The surface this nanobody covered was a stretch of beta strands and connecting loops, flanked by helices, where charged side chains lay close to hydrophobic ones. It belonged to a DUF1444 domain-containing protein from the Telluria group, of which the sequence used may be a single domain. All structures were models, and every gain, loss or tie in binding was computed rather than measured.

Target sequence: MLKNGKVNSMNDGAAEFVTQEFLARAVAYLKSVDIAGGAAAVSLSEADSPVLRQVGSGLVVAYVVDEPQGLVYVQHRHLAEAGMDAAQLHRSAIANLDKLCSQHMRVEQHGPVFGVFVDGNFEASMFLLQALWQRDLAGLVDEGYMVAVPARDIMAFCDMASEEGVAALKEMVERVHENGDHLISRNTFRIRKPA

Starting nanobody (VHH): QVQLVESGGGLVQPGGSLRLSCAASGFSLDSYFLAWFRQAPGKEREGVSWLAPELDVETYVDSVKDRFTISRHNANNTVYLQMNMLKPEDTAIYYCAAVDPNYASPYNLENFYWGQGTQVTVSS

Modelled complex:
Amino acid sequence: MLKNGKVNSMNDGAAEFVTQEFLARAVAYLKSVDIAGGAAAVSLSEADSPVLRQVGSGLVVAYVVDEPQGLVYVQHRHLAEAGMDAAQLHRSAIANLDKLCSQHMRVEQHGPVFGVFVDGNFEASMFLLQALWQRDLAGLVDEGYMVAVPARDIMAFCDMASEEGVAALKEMVERVHENGDHLISRNTFRIRKPA
Amino acid sequence: QVQLVESGGGLVQPGGSLRLSCAASGFSLDSYFLAWFRQAPGKEREGVSWLAPELDVETYVDSVKDRFTISRHNANNTVYLQMNMLKPEDTAIYYCAAVDPNYASPYNLENFYWGQGTQVTVSS
Repeated sequence: MLKNGKVNSMNDGAAEFVTQEFLARAVAYLKSVDIAGGAAAVSLSEADSPVLRQVGSGLVVAYVVDEPQGLVYVQHRHLAEAGMDAAQLHRSAIANLDKLCSQHMRVEQHGPVFGVFVDGNFEASMFLLQALWQRDLAGLVDEGYMVAVPARDIMAFCDMASEEGVAALKEMVERVHENGDHLISRNTFRIRKPA
Repeated sequence: QVQLVESGGGLVQPGGSLRLSCAASGFSLDSYFLAWFRQAPGKEREGVSWLAPELDVETYVDSVKDRFTISRHNANNTVYLQMNMLKPEDTAIYYCAAVDPNYASPYNLENFYWGQGTQVTVSS
């Protein structure tokens, strides 16, 4: 098991290789942006801070590696050690997310709303998969989607033009945030289909 | 040299429409996280609308939802805010903003590129 970037290498080449193998396993993982503790958060060095990418209002991507003890977040020091930039990490992590999800994904319809399911851990993260919106789900909507990711294990959407669907999504989001776990966003997000 | 220049503000009656433009130079907008902010007299600057790169995910504050639309035209490297059904409460200076989504801290507005602002006044 590779511990959270605490490889004590005396050799730049060996440390680079071990960290590159660690980063190759990273999966893109959707999280909320929380401004709570802003002054306290400033105390962390950038090197020890997780690598984040903004993908919406209140939404970021983090990069996680599945270890026996749980998910380990990629930090900026890992990028420096591996000689990798954030864009390279993002592309690799999206590809890994796609591999994890695409063959196991199920879509269920409940009235005007569709839910997307995979494993209870990466449903919300599937928001990040371009092919999902541009190809795999495109037949289910006319001009575009209204999407909600209220919790880690929930990604739901409807046709953006469906008043009933949008109302149902908002209602579901409120219910999840009243009693839910691993909360992400109260917002809804519009994604238009390509012309 | 990165620059953002807003235009299209003005005086409009309640119920009217305006289209704000923000022309970017020195970088390509297609890979940046884009936003419109506004600042009403005596108030803090607040976000209004956001456009994420790649999928063009759109987000809006509730007070402008269904009235405002953010969009991007890559051919002229410009982001727009179409504002319909304007209300006196929409009166503010509107600012275009852009940030590289791969920057280290999404909490730090100092990393945003900002335009100079364009005044929108909604009054009888």

Residues were numbered sequentially along each chain, without an antibody numbering scheme. At the start, the binder's CDR2 lay against target Phe127, Phe189 and Ile191 and formed salt bridges with target Arg53, Arg190 and Arg192. CDR1 and CDR3 met the target segment from Arg53 to Gly56, and CDR3 also reached target Val33. Every mutation was in the binder, and each variant was built on and compared with the working design, the best one up to that point.

The first variant combined Ala52 to Gly in CDR2 with Tyr107 to Ala in CDR3. For this pair, predicted binding to the target was higher. Ala52 had rested against target Val55, which the glycine only grazed. Tyr107 had lain against target Val33, Asp34 and Ile35 and hydrogen-bonded to the Asp34 backbone, whereas the alanine made no lasting contact. Binder Pro106 also lost touch with target Gln54. These losses did not explain the gain, but they suggested that the tyrosine's contacts were dispensable. Both mutations entered the working design.

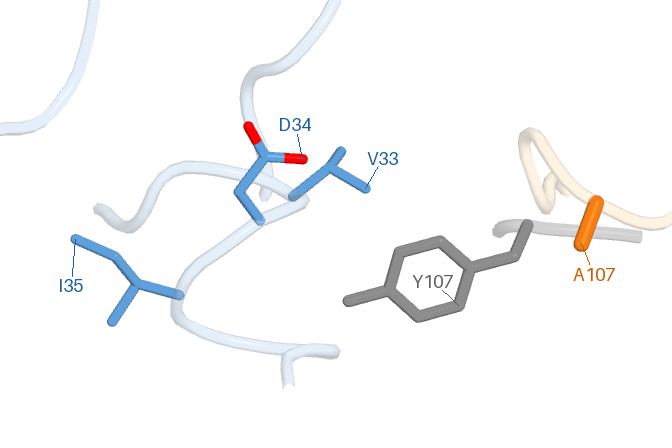
Tyr107 to Ala beside target Val33, Asp34 and Ile35, with the old side chain gray, the new one orange and target residues blue. Dashes in these pictures mark polar contacts in a single prediction; the text goes by what most predictions agree on, which may be fewer bonds.

Glu58 to Arg in CDR2 was paired with Pro101 to Asn in CDR3. The computed verdict was strongly affinity-reducing, and the variant could not be placed reliably on the target. Glu58 had formed salt bridges with target Arg190 and Arg192, plus a backbone hydrogen bond with Arg190. Pro101 had sat against target Arg53 and Gln54, bonding backbone to backbone with the latter. A positive charge facing the arginines was a plausible cause, though the asparagine may have contributed.

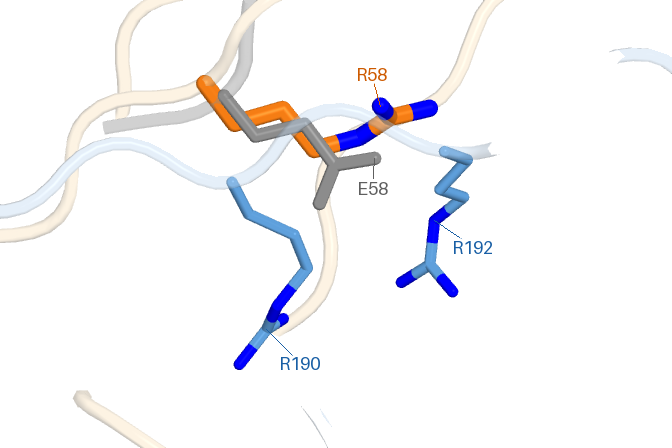
Glu58 to Arg near target Arg190 and Arg192, with the variant overlaid on the earlier pose.

The variant with Phe33 to Ser in CDR1 and Ala104 to Asn in CDR3 was predicted to bind about as strongly as the working design. The Phe33 ring had covered target Gln54 and Gly56, and the serine hydrogen-bonded to Gln54 instead. Residue 104 moved from target Gln54 to Glu46 and His76, while binder Pro53 settled against target Val55. The new contacts may have offset the loss of the ring. Neither mutation was kept.

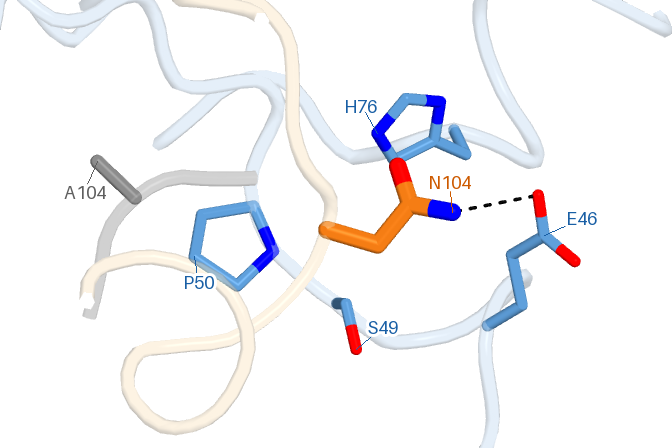
Ala104 to Asn near target Glu46, Ser49, Pro50 and His76, with the old binder overlaid on the new pose.

Next came Gly52 to Asp and Val57 to Ile, both in CDR2. In this binder, they sharply reduced predicted binding and left no dependable model of the complex. Gly52 had been at the edge of target Val55, and Val57 had nestled against target Phe127, Phe189 and Ile191. Isoleucine preserved the hydrophobic character of its position, so suspicion fell more on the aspartate, which would have brought a charge up to a nonpolar side chain.

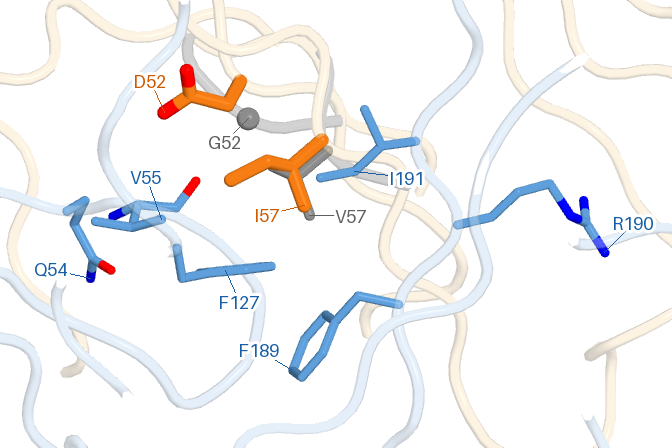
Val57 to Ile and Gly52 to Asp near target Val55, Phe127, Phe189 and Ile191.

Ser31 to Trp and Phe33 to Trp in CDR1 were combined with Pro101 to Thr. Against the working design, this variant lost heavily on predicted affinity, and its placement was uncertain. Ser31 had only brushed target Arg53, while Phe33 and Pro101 had both leaned on target Gln54. The bulky indole rings may have crowded this strand, but their effect could not be separated from that of the threonine.

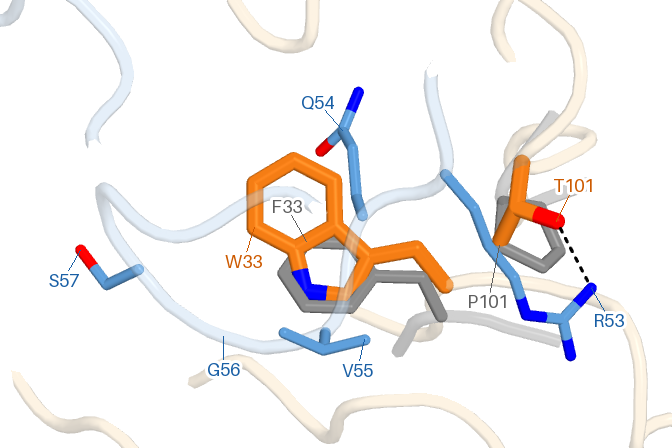
Phe33 to Trp and Pro101 to Thr along the target segment from Arg53 to Ser57.

For Gly52 to Met together with Pro101 to Leu, predicted binding was much lower. No trustworthy pose emerged to show new contacts. Both mutations added bulk beside the target strand running from Arg53 to Val55. Position 52 had now fared badly with a charged and a nonpolar replacement, which hinted at a shortage of room, although neither had been tested alone.

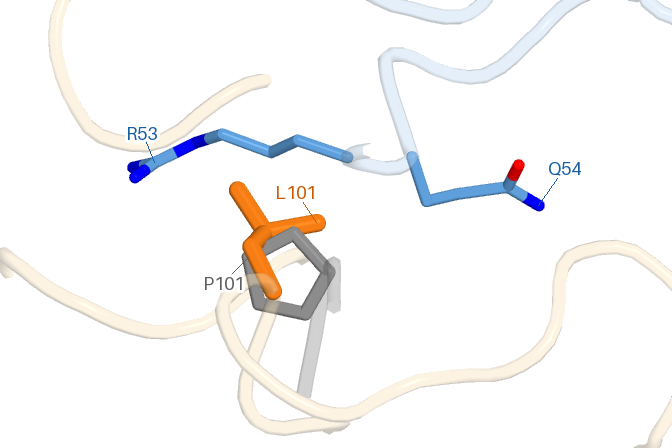
Pro101 to Leu beside target Arg53 and Gln54.

Ser31 to Trp returned, this time with Pro53 to Asn in CDR2. The prediction marked the pair as strongly affinity-reducing. The tryptophan lay against target Arg53 and Ala87, where the serine had hardly reached Arg53. The asparagine kept the proline's faint contact with target Arg53 and Gln54 but not with Val55, and binder Glu54 gained a hydrogen bond to target His90. The contacts did not account for so large a drop. One possibility was that the proline had helped hold CDR2 in shape.

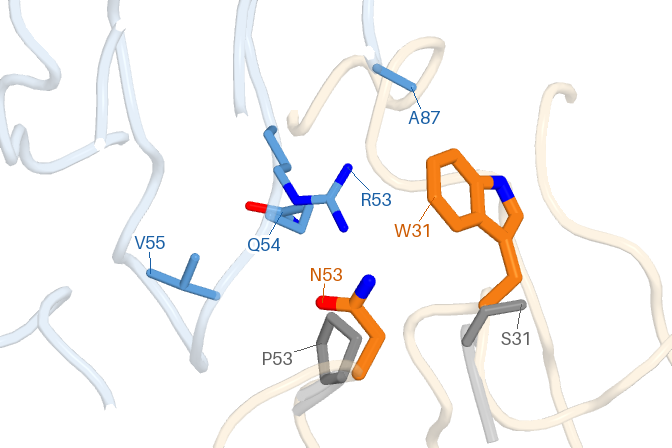
Pro53 to Asn and Ser31 to Trp near target Arg53, Gln54, Val55 and Ala87.

The variant carrying Glu54 to Arg and Leu55 to Lys in CDR2, along with Pro101 to Lys, was expected to bind far less strongly. It found no convincing position on the target. Glu54 had formed a salt bridge with target Arg53, Leu55 had rested on target Leu128 and Gln130, and Pro101 had also adjoined Arg53. The mutations therefore put positive charges around an arginine and replaced a hydrophobic contact with a lysine, any of which could have been costly.

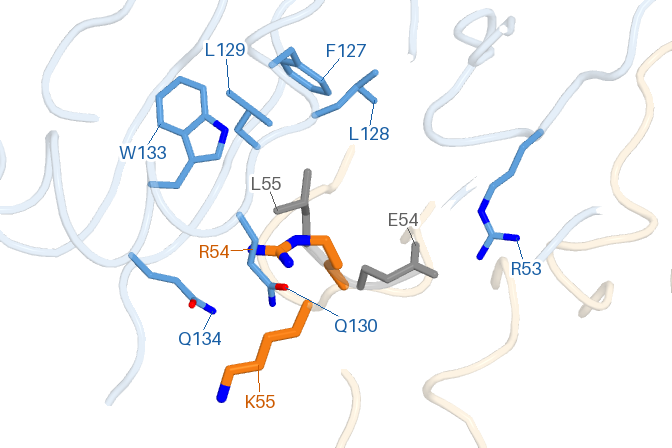
Leu55 to Lys and Glu54 to Arg near target Arg53, Leu128, Gln130 and Trp133, with the variant overlaid on the earlier pose.

In CDR2, Asp56 to Glu with Glu58 to Gln greatly weakened predicted binding. The modelled complex was again unreliable. Asp56 had only skimmed target Arg190, and its replacement kept the charge. Glutamine at 58 kept roughly the shape of glutamate but could not form salt bridges with target Arg190 and Arg192. Both variants lacking Glu58 had done poorly, suggesting that its negative charge mattered, though each carried another mutation.

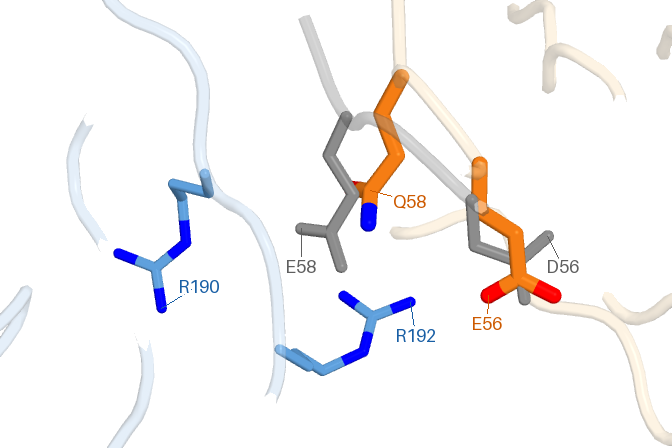
Glu58 to Gln and Asp56 to Glu near target Arg190 and Arg192.

Thr59 to Gln in CDR2 was tried with Pro101 to Glu. This variant fell far behind the working design on predicted affinity. The glutamine kept the threonine's contacts with target Ser57 and Phe189 and added Asn187. Glu101 formed a salt bridge with target Arg53, but the backbone hydrogen bond to target Gln54 disappeared. Elsewhere, binder Asn102 lost its hydrogen bond to Arg53, Leu55 left target Leu128, and Glu54 gained a hydrogen bond to target Gln130. The new salt bridge apparently did not make up for the disturbance around it.

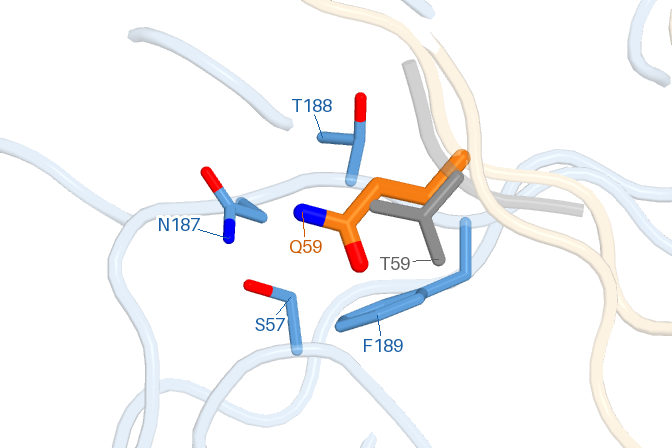
Thr59 to Gln near target Ser57, Asn187, Thr188 and Phe189.

For Val57 to Ile with Pro106 to Trp in CDR3, computed binding was about steady. The isoleucine met target Phe127, Phe189 and Ile191 just as the valine had. The tryptophan retained the proline's contact with target Val33 and also reached Gln54. The variant was not adopted, but the tolerance of Ile57 pointed further toward Asp52 as the cause of the earlier loss.

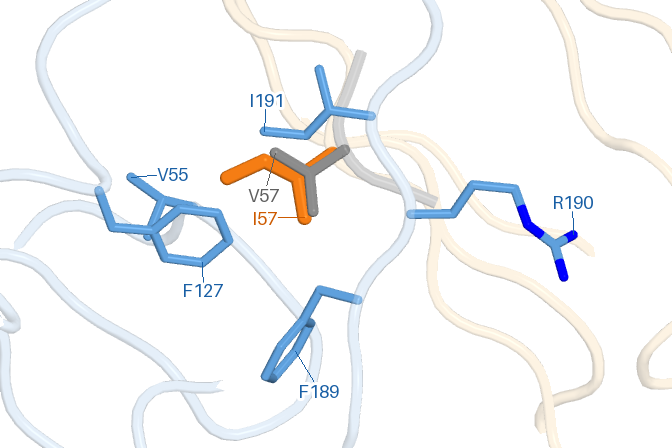
Val57 to Ile among target Val55, Phe127, Phe189, Arg190 and Ile191.

Leu55 to Ile was combined with Asn102 to Phe in CDR3. The computed verdict was affinity-enhancing. The isoleucine kept target Leu128 and Gln130 and added Phe127 and Ile191. Asn102 had hydrogen-bonded to target Arg53 and touched Ala86, whereas the phenylalanine gave up that bond and spread across target Val51, Leu52, Arg53, Tyr63 and Ala86. Neighbours adjusted too, with binder Phe33, Trp50 and Val57 losing target Gln54, Ser57 and Ile191, respectively. Broader hydrophobic burial at either site could have supplied the gain. Both mutations joined the working design.

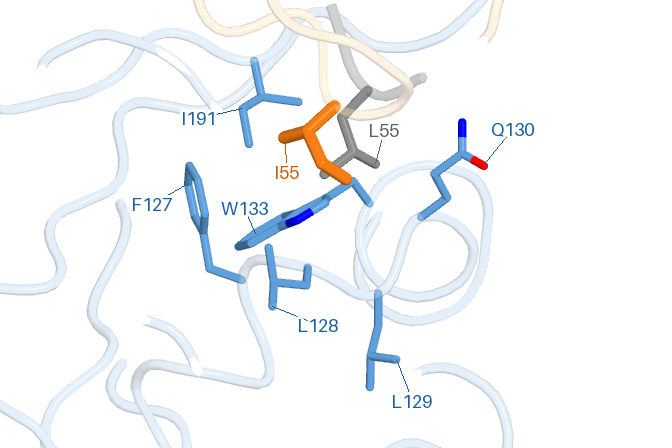
Leu55 to Ile near target Phe127, Leu128, Gln130, Trp133 and Ile191.

The variant with Phe33 to Ile and Val57 to Ile was predicted to bind less strongly. Residue 33 exchanged target Gly56 for Gln54. Residue 57 stayed on target Phe127 and Phe189 but traded Gly56 for Val55. Binder Pro53 gained target Val55, while Ile55 lost target Ile191. A branched side chain may have fitted over the target's glycine less well than a flat ring, although the earlier tie with serine argued against a strict need for phenylalanine.

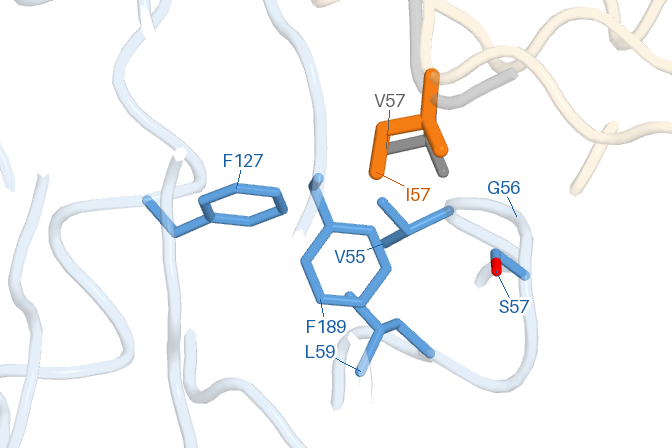
Val57 to Ile near target Val55, Gly56, Phe127 and Phe189.

Val57 to Ile and Thr59 to Gln were then combined with Pro101 to Ser. In this binder, the set boosted predicted binding. The pose shifted, and Ile57 left target Gly56 to reach Ile191 alongside Phe127 and Phe189. Gln59 lay against target Phe189, where the threonine had only skirted target Gly56 and Ser57. Ser101 preserved the backbone hydrogen bond with target Gln54 and added a hydrogen bond to Arg53. Binder Phe33 gained target Gln54 and Val55 and Trp50 regained target Ser57, while Ile55 lost target Phe127, Phe102 lost Val51 and Glu54 lost Gln130. Serine's small size may have suited a site where larger replacements had accompanied steep losses. Ile57 and Gln59 had each appeared in losing variants, however, and no mutation could be credited alone. All three were carried forward.

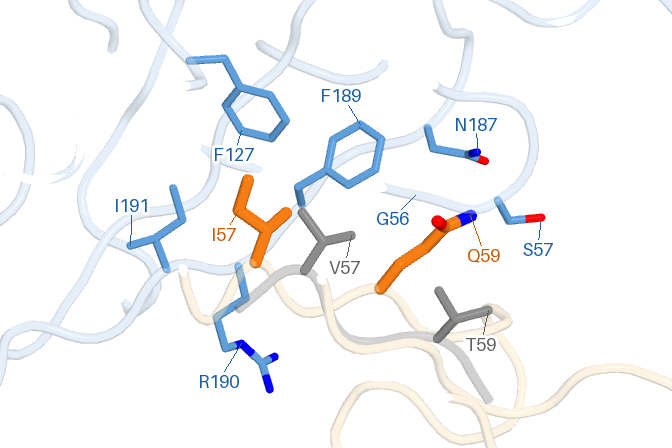
Val57 to Ile and Thr59 to Gln near target Gly56, Ser57, Phe127, Phe189 and Ile191.

Ser31 to Ala was paired with Trp50 to Phe in CDR2. Against the working design, this variant lost on predicted affinity. Residue 31 still only brushed target Arg53, and the phenylalanine met target Ser57 as the tryptophan had. The smaller ring or the missing hydroxyl may have mattered, but the contacts showed no clear reason.

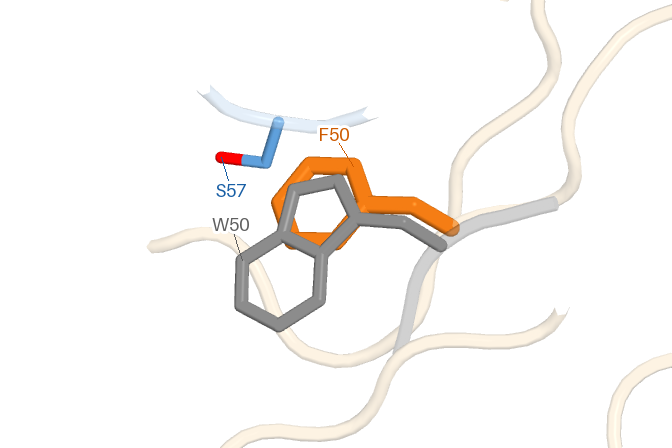
Trp50 to Phe beside target Ser57.

The best design overall was thus the one carrying Ala52 to Gly, Leu55 to Ile, Val57 to Ile, Thr59 to Gln, Pro101 to Ser, Asn102 to Phe and Tyr107 to Ala. It was predicted to bind far better than the starting nanobody, and its interface was modelled with confidence.

Final nanobody: QVQLVESGGGLVQPGGSLRLSCAASGFSLDSYFLAWFRQAPGKEREGVSWLGPEIDIEQYVDSVKDRFTISRHNANNTVYLQMNMLKPEDTAIYYCAAVDSFYASPANLENFYWGQGTQVTVSS

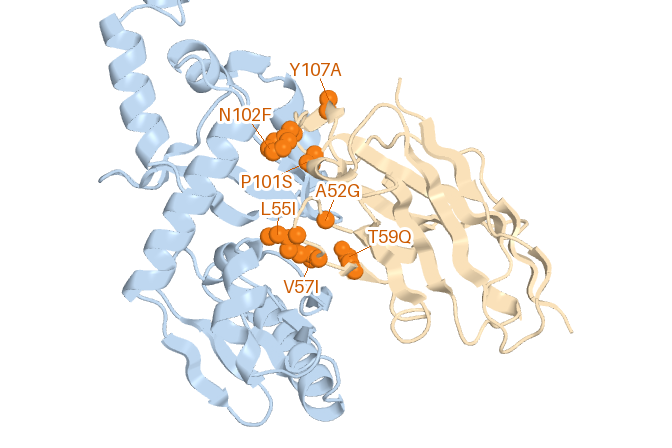
The whole final complex, with the target pale blue, the binder pale orange and side chains that differ from the start as orange spheres.

The predictions favored a binder that matched both the charged and the hydrophobic parts of this surface, with CDR2 carrying much of the interface. They favored glutamate at binder 54 facing target Arg53, and at 58 facing target Arg190 and Arg192. Aliphatic side chains suited 55, against target Leu128 and Gln130, and 57, against target Phe127, Phe189 and Ile191, with Gln59 also resting on Phe189. Along the target segment from Arg53 to Ser57, the best design had aromatic rings at 33 and 50, glycine at 52, proline at 53 and a small serine at 101 that kept the backbone bond to target Gln54. Its phenylalanine at 102 covered target Arg53, Ala86, Ala87 and His90, and it needed no large side chain at 107. Since mutations always came in groups, these preferences remained inferences. The predictions argued against positive charge near the target's arginines, removal of the acid at 58, tryptophan at 31, and larger side chains at 52 or 101.